The target was a DUF1902 domain-containing protein from Rhodopseudomonas.

Target sequence: MSKPVIFTVSAVWDADAGVWSGHCDDIPAAADAPTLDALLAKIEAMTLDMLPDNHPGVDPASVFLQITALREAIPAA

Starting nanobody, numbered sequentially rather than by an antibody scheme: QLQLVESGGGLVQAGGSMRLSCAASRNIPISSMGWHRQAPGKQRELVAKIRIETTQYADSVKGRFTISRDNTKNTVYLQMNSLKVEDTAVYYCAAFLFKDLETYWGQGTQVTVSS

Predicted structure:
Amino acid sequence: MSKPVIFTVSAVWDADAGVWSGHCDDIPAAADAPTLDALLAKIEAMTLDMLPDNHPGVDPASVFLQITALREAIPAA
Amino acid sequence: QLQLVESGGGLVQAGGSMRLSCAASRNIPISSMGWHRQAPGKQRELVAKIRIETTQYADSVKGRFTISRDNTKNTVYLQMNSLKVEDTAVYYCAAFLFKDLETYWGQGTQVTVSS
């Protein structure tokens, strides 16, 4: 059984565009999505697709995504 | 420290086309890239912005300008078609990083549209 591996996802909200933009530091995955749940779903799919080439030997079941999300505390009216 | 290098500006006749390019000096994650412009005596205004794949355009350029991005090179392009004299301005490249919360600006490139 492989030890857990954490991939970091950074997400930033764009109020004008109405999307979260996110990227992963550990695999070349990036996406826009209207919600954090949708963003994570996209990054998860990309991670599973890219994992064999970018991290050979890592068990997909051992990968955890850690997300940091940045949004203005006081949105524009 | 991020530097943005614009290229492609110059003089063009009305109705013509021009393509601007902007490359980031470092290969770091960039949340959005875009173009703003400032005509003499006017405030700087957004022309076009692209995040990972989502685009936005000023109403005055919709249908005429196309923004695109090469994320592997941290480069943004602005294809400008059907140019008008009103498009004359200094065009500035802008980038917003994922973790920095600051907007970085290029030095600007002059676009002049003659009738």
């Amino acid at each position: 059984m492989s030890k857990p591996v954490i991939f970091t996802v950074s997400a930033v909200w764009d109020a004008d565009a109405g999307v979260w933009s996110g990227h992963c530091d550990d695999i070349p995955a990036a996406a826009d999505a209207p919600t954090l749940d949708a963003l994570l779903a996209k990054i998860e799919a990309m991670t599973l697709d890219m994992l064999p080439d970018n991290h050979p030997g890592v068990d997909p079941a051992s990968v955890f995504l850690q997300i940091t999300a940045l949004r203005e505390a006081i949105p524009a009216a | 420290q991020l530097q943005l290098v614009e290229s492609g500006g110059g003089l063009v006749q009305a109705g013509g086309s021009m393509r601007l390019s902007c490359a980031a000096s470092r290969n770091i994650p960039i949340s959005s890239m875009g173009w703003h412009r400032q005509a003499p005596g006017k405030q700087r205004e957004l022309v076009a912005k692209i995040r990972i794949e989502t685009t936005q355009y000023a109403d005055s350029v919709k249908g005429r300008f196309t923004i695109s991005r090469d994320n592997t090179k941290n480069t943004v392009y602005l294809q400008m078609n059907s140019l008008k004299v009103e498009d004359t301005a200094v065009y500035y490249c802008a980038a917003f990083l994922f973790k920095d919360l600051e907007t970085y600006w290029g030095q600007g490139t002059q676009v002049t549209v003659s009738s």

All structures and effects described here were computed from predictions of the binding interface, not measured.

The first round made the mutation Gln56Asp in the binder's CDR2 loop. Gln56 had rested against the target's Asp16 and Ala17 and formed a hydrogen bond to the Asp16 backbone. The predicted effect was strongly negative, and the starting design remained the template, the best design so far and the basis for the next variant. The mutant could not be placed reliably on the target. Aspartate is shorter than glutamine and lacks its hydrogen-bond donor, and its charge was probably unwelcome beside an acidic loop.

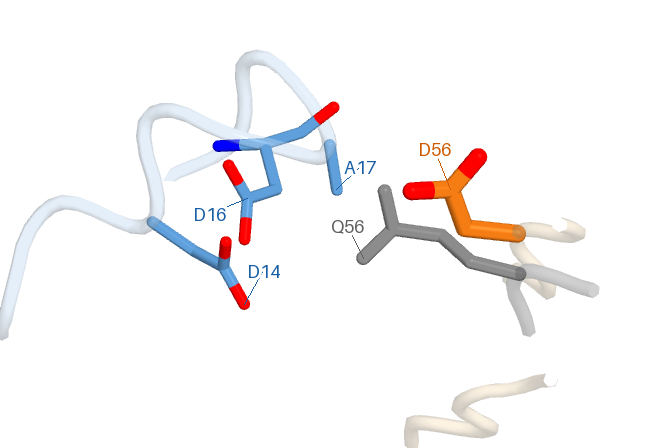
Gln56Asp near target Asp14, Asp16 and Ala17, with the old side chain in gray, the new one in orange and target residues in blue. These views use one predicted model apiece and draw its polar contacts as dashes; the text follows the consensus of the predictions, so the two can differ.

Arg51Asn replaced a CDR2 arginine that lay against target Asp14 in a salt bridge and hydrogen-bonded to target Ser21. The variant ranked higher and became the template. Asn51 hydrogen-bonded to both partners, suggesting that a compact amide could satisfy them without the need to accommodate a long side chain. Elsewhere, binder Lys49 gained a salt bridge to Asp16, binder Glu53 gained a hydrogen bond to the Asp32 backbone, and Ile30 took over from Pro29 against target His23. Binder Gln56 lost its hydrogen bond and its contact with Ala17.

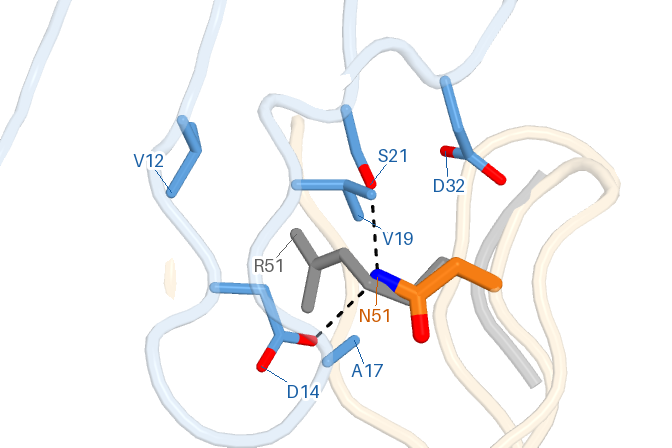
Arg51Asn among target residues including Asp14, Val19 and Ser21.

Lys49Tyr altered the CDR2 lysine that now paired with both Asp14 and Asp16 of the target. The modelled interface deteriorated sharply, and the mutation was dropped. No dependable binding arrangement emerged. A flexible, positively charged side chain suits a pair of carboxylates, and a bulky neutral ring probably could not stand in for it.

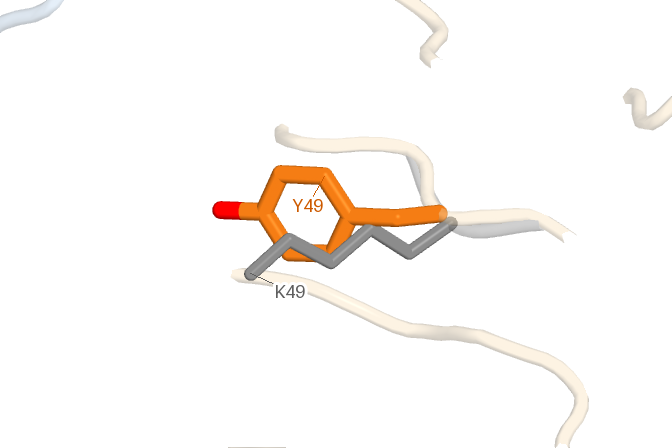
Lys49Tyr, with the previous binder superimposed on the new pose.

In CDR3, Phe98Asn removed a ring that had been lying against the target's Val12 and Ser21. This change was expected to help, and it was carried forward. Asn98 kept only the Val12 contact, while the surrounding shifts seen with Arg51Asn reversed: binder Pro29 returned to His23, Gln56 recovered its hold on the target loop, and Lys49 and Glu53 gave up their added bonds. The reduced packing at position 98 did not explain the gain, which may have come from this wider resettling.

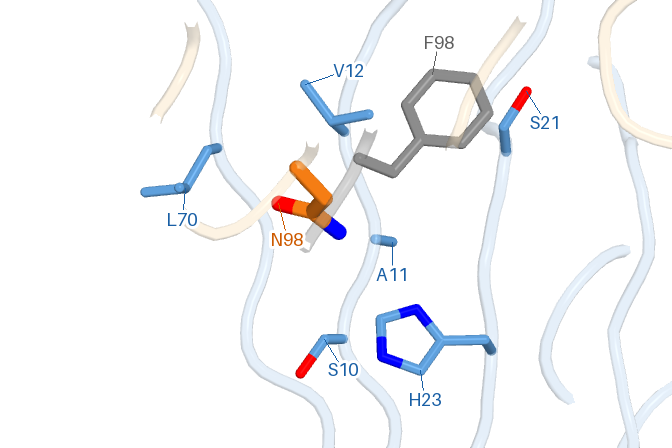
Phe98Asn beside target residues including Val12, Ser21 and His23.

The next round combined Asn51Gly/Lys99Ser. Asn51 had been hydrogen-bonded to target Asp14 and Ser21, whereas Lys99 in CDR3 had no consistent partner in this template. The pair ranked far lower and was discarded, its position on the target left uncertain. Glycine removes the bonding amide and loosens the backbone, which made it a plausible cause, but its effect could not be separated from the loss of a positive charge at position 99.

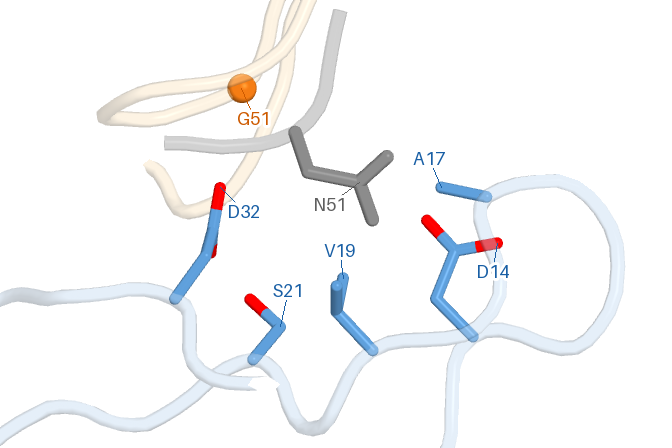
Asn51Gly, with target Asp14, Ser21 and their neighbours.

Ser32Thr added a methyl group to a CDR1 residue that only grazed target Asp14. The variant ranked much worse, so the template stood. Thr32 made the same marginal contact. Binder Lys49 regained its salt bridge to Asp16, but binder Thr54 lost its packing against Val19, and binder Glu53 pressed against the target's Asp32, bringing two negative charges together. The cost therefore seemed to be indirect, arising from a shift in how CDR2 sat.

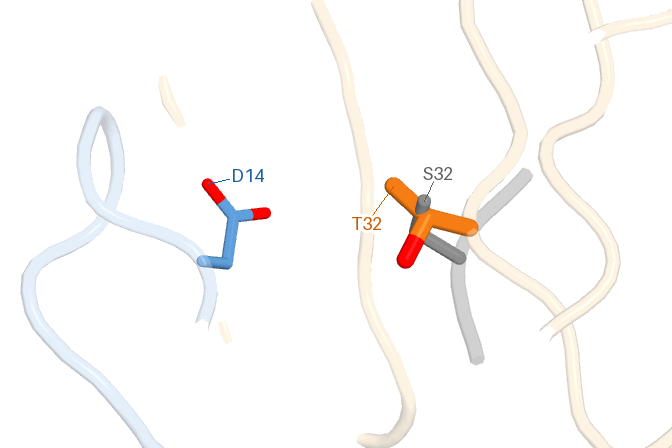
Ser32Thr next to target Asp14.

Ile52Leu exchanged one isomer for another in CDR2. Ile52 had covered Ala30, Ala31 and Asp32 on a target strand, with its backbone hydrogen-bonded to Asp32. The predicted effect was severely negative, and isoleucine was retained. The leucine variant had no well-defined placement. Since the two residues are alike in size and hydrophobicity, shape was the likely issue: isoleucine branches next to the backbone and favors the extended conformation suited to pairing with a strand.

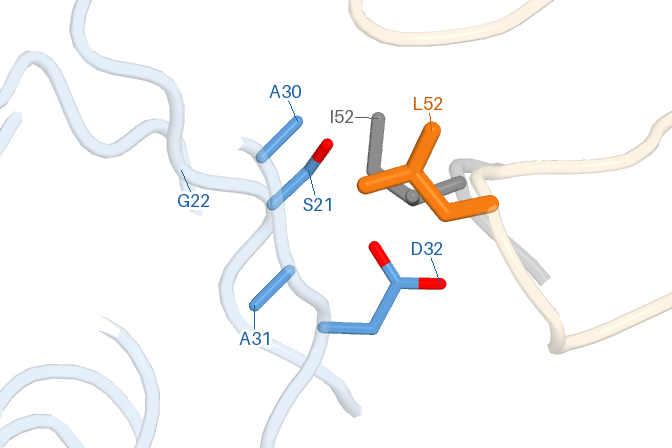
Ile52Leu with target Ser21, Gly22, Ala30, Ala31 and Asp32.

Phe96Gly removed a CDR3 side chain that made only glancing contact with target Val12. This variant ranked far below the template and was set aside. No convincing complex was predicted, a result that so small a contact did not account for. The ring may have supported CDR3 from within, while glycine would have left a cavity and a more mobile loop.

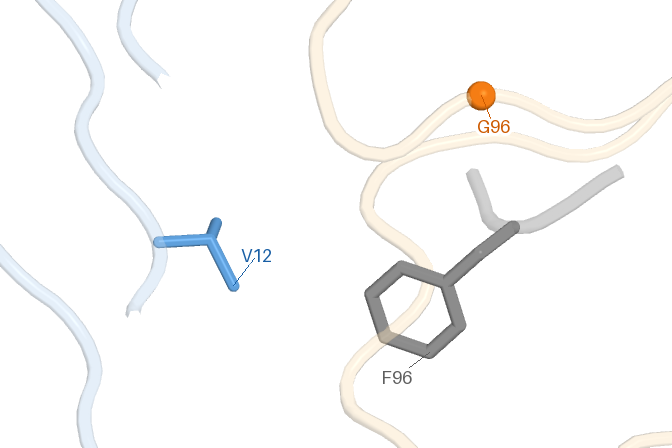
Phe96Gly near target Val12.

Ser31Val/Asn98Tyr changed CDR1 and CDR3 together. Ser31 had just brushed the target's Val12 and Ser21, and Asn98 had rested on Val12. The modelled interface improved, making the double mutant the template. Val31 settled against Val12, while Tyr98 spread over target Ser10, Val12, Ser21, Gly22 and His23 and hydrogen-bonded to the backbones of Ser21 and Gly22. Both mutations plausibly buried more of this strand surface, where small side chains leave room for a ring, though this round alone could not divide the credit.

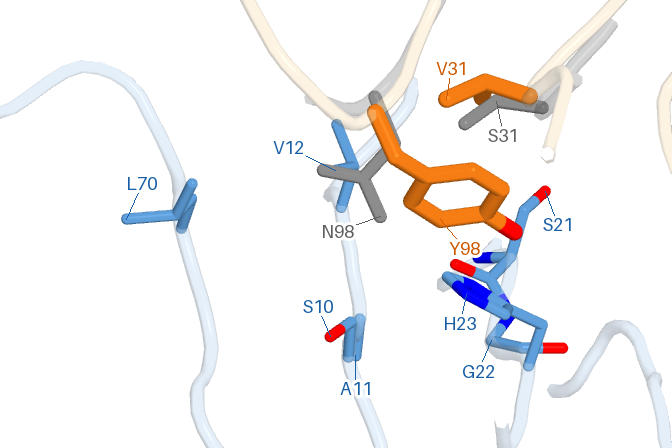
Ser31Val/Asn98Tyr over target residues including Ser10, Val12, Ser21, Gly22 and His23.

In Pro29Val/Gln56Asn, the CDR1 proline had been touching target His23, and the glutamine had held Asp16 and Ala17 through packing and a hydrogen bond to the Asp16 backbone. The combination was expected to hurt and was not kept. Val29 still met His23, and binder Lys49 added a salt bridge to Asp16. Asn56 preserved the hydrogen bond but lost the packing. The shorter amide may have covered the target loop less well, although losing proline's rigidity could also have mattered.

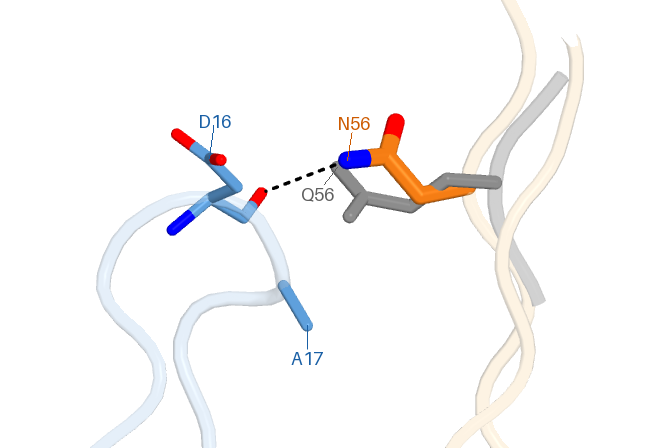
Gln56Asn beside target Asp16 and Ala17.

Thr54Leu replaced a CDR2 threonine that leaned on target Val19 and hydrogen-bonded to target Asp32 through both backbone and side chain. It ranked lower, leaving the template unchanged. Leucine kept the backbone bond and the Val19 contact and also reached Ala17, but it had no hydroxyl to offer Asp32. The extra nonpolar contact apparently did not repay the lost hydrogen bond.

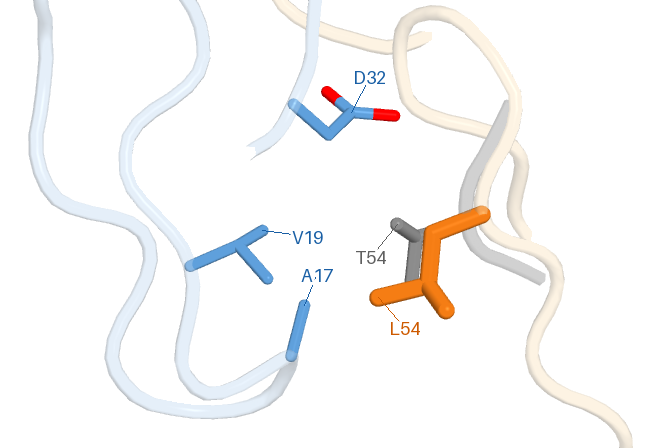
Thr54Leu with target Ala17, Val19 and Asp32.

Lys49Glu/Ile52Leu reversed the charge that paired with target Asp14 and reshaped the side chain lying along target Ala30 to Asp32. A large deterioration of the modelled interface followed, and neither mutation was adopted. The binder's location was again unresolved. Glutamate would be expected to repel Asp14, but Ile52Leu alone had already unsettled an earlier template, so the cost of the charge reversal remained unknown.

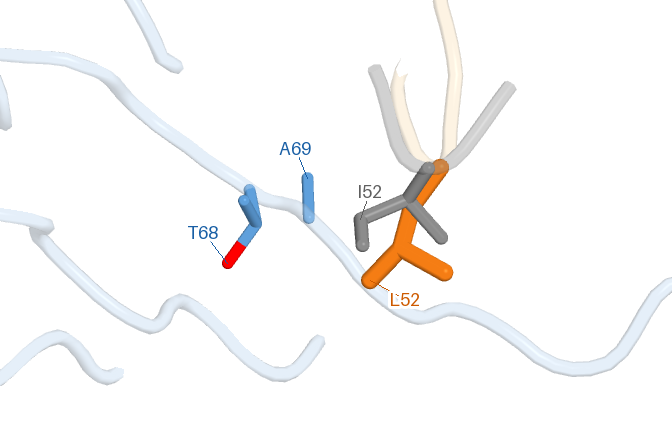
Ile52Leu near target Thr68 and Ala69, with the previous binder superimposed on the new pose.

Leu101Met varied a CDR3 residue that sat against the target's Val12 and Leu70. The predicted effect was essentially neutral, and leucine stayed. Methionine reached the same partners, suggesting that this hydrophobic patch could accept nonpolar side chains of similar size and different shape.

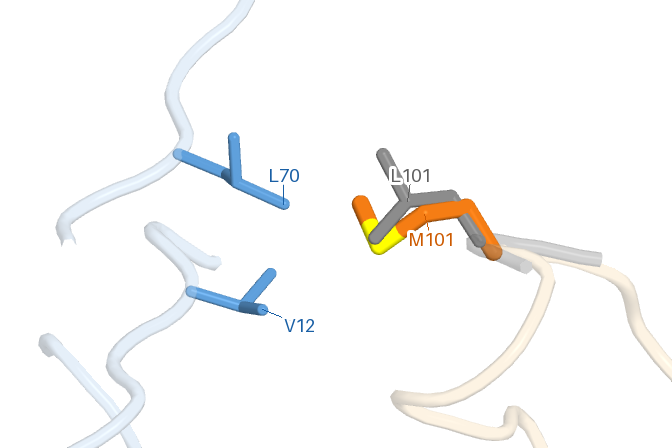
Leu101Met against target Val12 and Leu70.

Ile52Arg put a long, charged side chain in place of the isoleucine covering target Ala30, Ala31 and Asp32. The variant ranked worse and was not carried forward. Arginine kept the backbone hydrogen bond and the contacts with both alanines, but lost the packing on Asp32 and formed no salt bridge with it. Unlike leucine, it still gave a defined complex, perhaps because an unbranched chain could bend out of the way. Together, the two substitutions suggested that fit mattered more here than hydrophobicity alone.

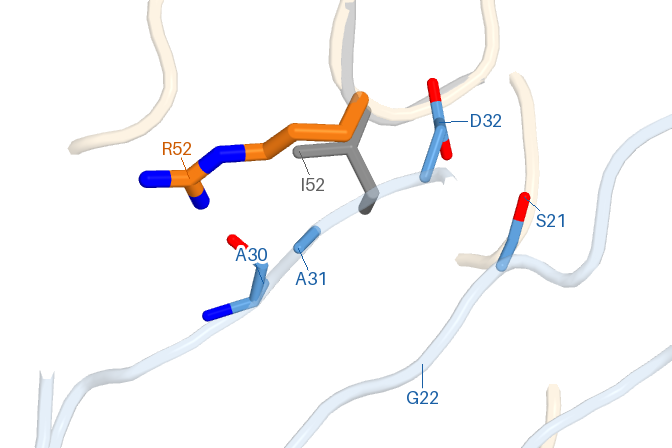
Ile52Arg alongside target residues including Ala30, Ala31 and Asp32.

Tyr98Ile removed the ring that spanned target Ser10, Val12 and Ser21 to His23, along with its hydrogen bonds to the target backbone. The ranking hardly moved, and the template kept tyrosine. Ile98 touched Ser10, Ala11, Val12 and His23 without any hydrogen bond, implying that nonpolar coverage could serve about as well as tyrosine's mixture of packing and polar contacts.

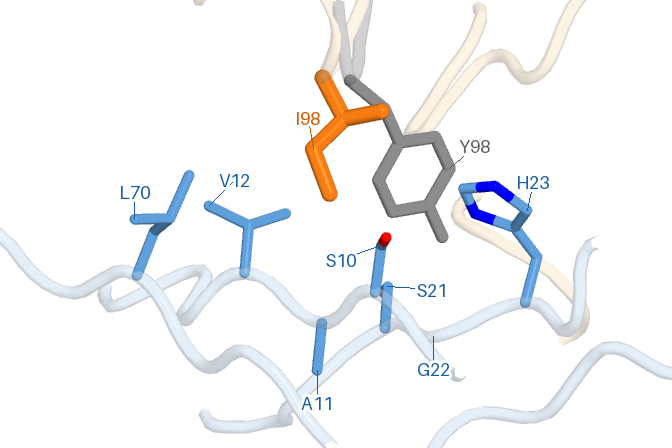
Tyr98Ile among target residues including Ser10, Ala11, Val12 and His23.

Tyr98Phe took only the hydroxyl from the same tyrosine, the group that bonded to the backbones of target Ser21 and Gly22. The predicted effect was positive, and this variant became the template. Phe98 retained all of the ring's packing partners. A partly buried hydroxyl must shed water, and its hydrogen bonds here may not have covered that cost.

Phenylalanine had earlier ranked below asparagine at this position, but that was with serine at binder position 31. The new template differed from the second round's only by Ser31Val and had been reached through successive gains. This pointed to a benefit from Val31, perhaps because valine and the ring enclosed target Val12 together.

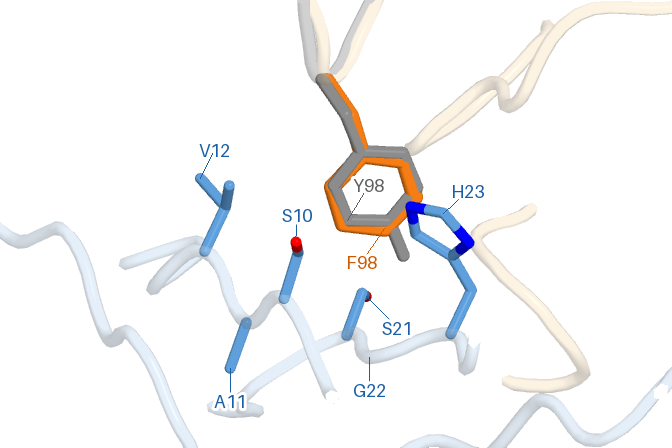
Tyr98Phe over target residues including Ser10, Val12, Ser21, Gly22 and His23.

Asn51Arg put the original arginine in place of the amide bonded to target Asp14 and Ser21. It ranked far lower, and asparagine stayed. The prediction gave no trustworthy placement, even though arginine had made defined contacts in the starting design, which differed from this variant only at position 31. The long side chain may have been harder to accommodate with Val31 present, although no contacts were available to confirm this.

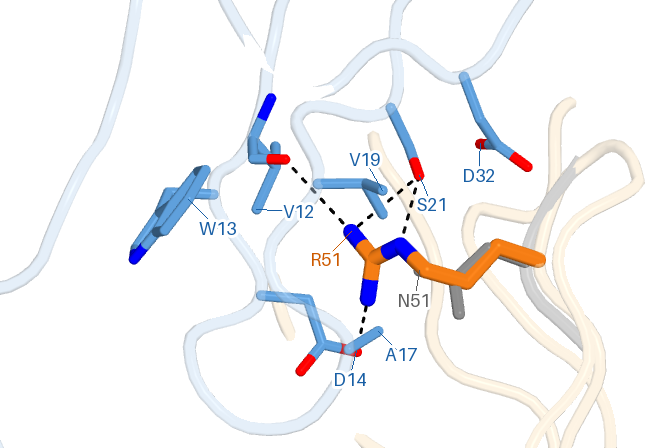
Asn51Arg among target residues including Val12, Asp14, Val19 and Ser21.

The best design overall was thus the template produced by Tyr98Phe. It ranked far higher than the start and had a confidently predicted interface. Because position 98 had returned to phenylalanine, its net change was Ser31Val/Arg51Asn.

Final sequence: QLQLVESGGGLVQAGGSMRLSCAASRNIPIVSMGWHRQAPGKQRELVAKINIETTQYADSVKGRFTISRDNTKNTVYLQMNSLKVEDTAVYYCAAFLFKDLETYWGQGTQVTVSS

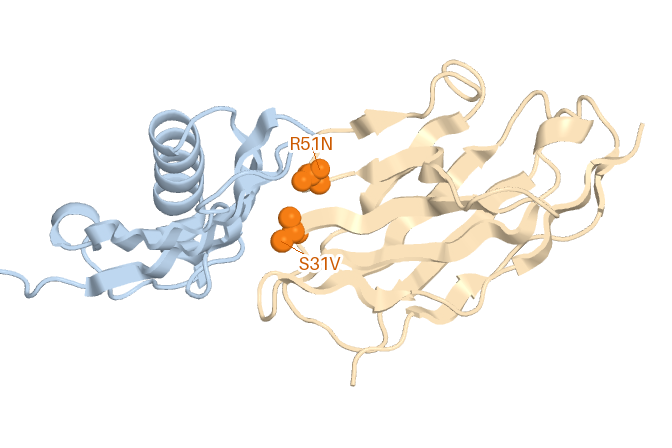
The final complex, with the target in pale blue, the binder in pale orange and the side chains changed by Ser31Val/Arg51Asn as orange spheres.

Against this target, the predictions favored a closely fitted, largely polar CDR2. That meant a positive Lys49 for target Asp14, a compact Asn51 amide between Asp14 and Ser21, and a Gln56 long enough to lie on Asp16 and Ala17. Along the target's Ala30 to Asp32 strand, they favored the branched shape of Ile52 and the hydroxyl of Thr54. Binder residues 52 to 54 all made backbone hydrogen bonds to Asp32, and Glu53 paired with target Lys42. Around target Val12 the preference was nonpolar: Val31 together with a plain aromatic ring at 98, and leucine or methionine at 101 reaching target Leu70, with binder Pro29 resting on His23.

The predictions disfavored an acid at binder position 56, tyrosine at 49, arginine at 51, leucine or arginine at 52, and trading the hydroxyl at 54 for bulk. They also favored keeping the binder's Ser32 and Phe96, which scarcely met the target but may have held the contacting loops in place.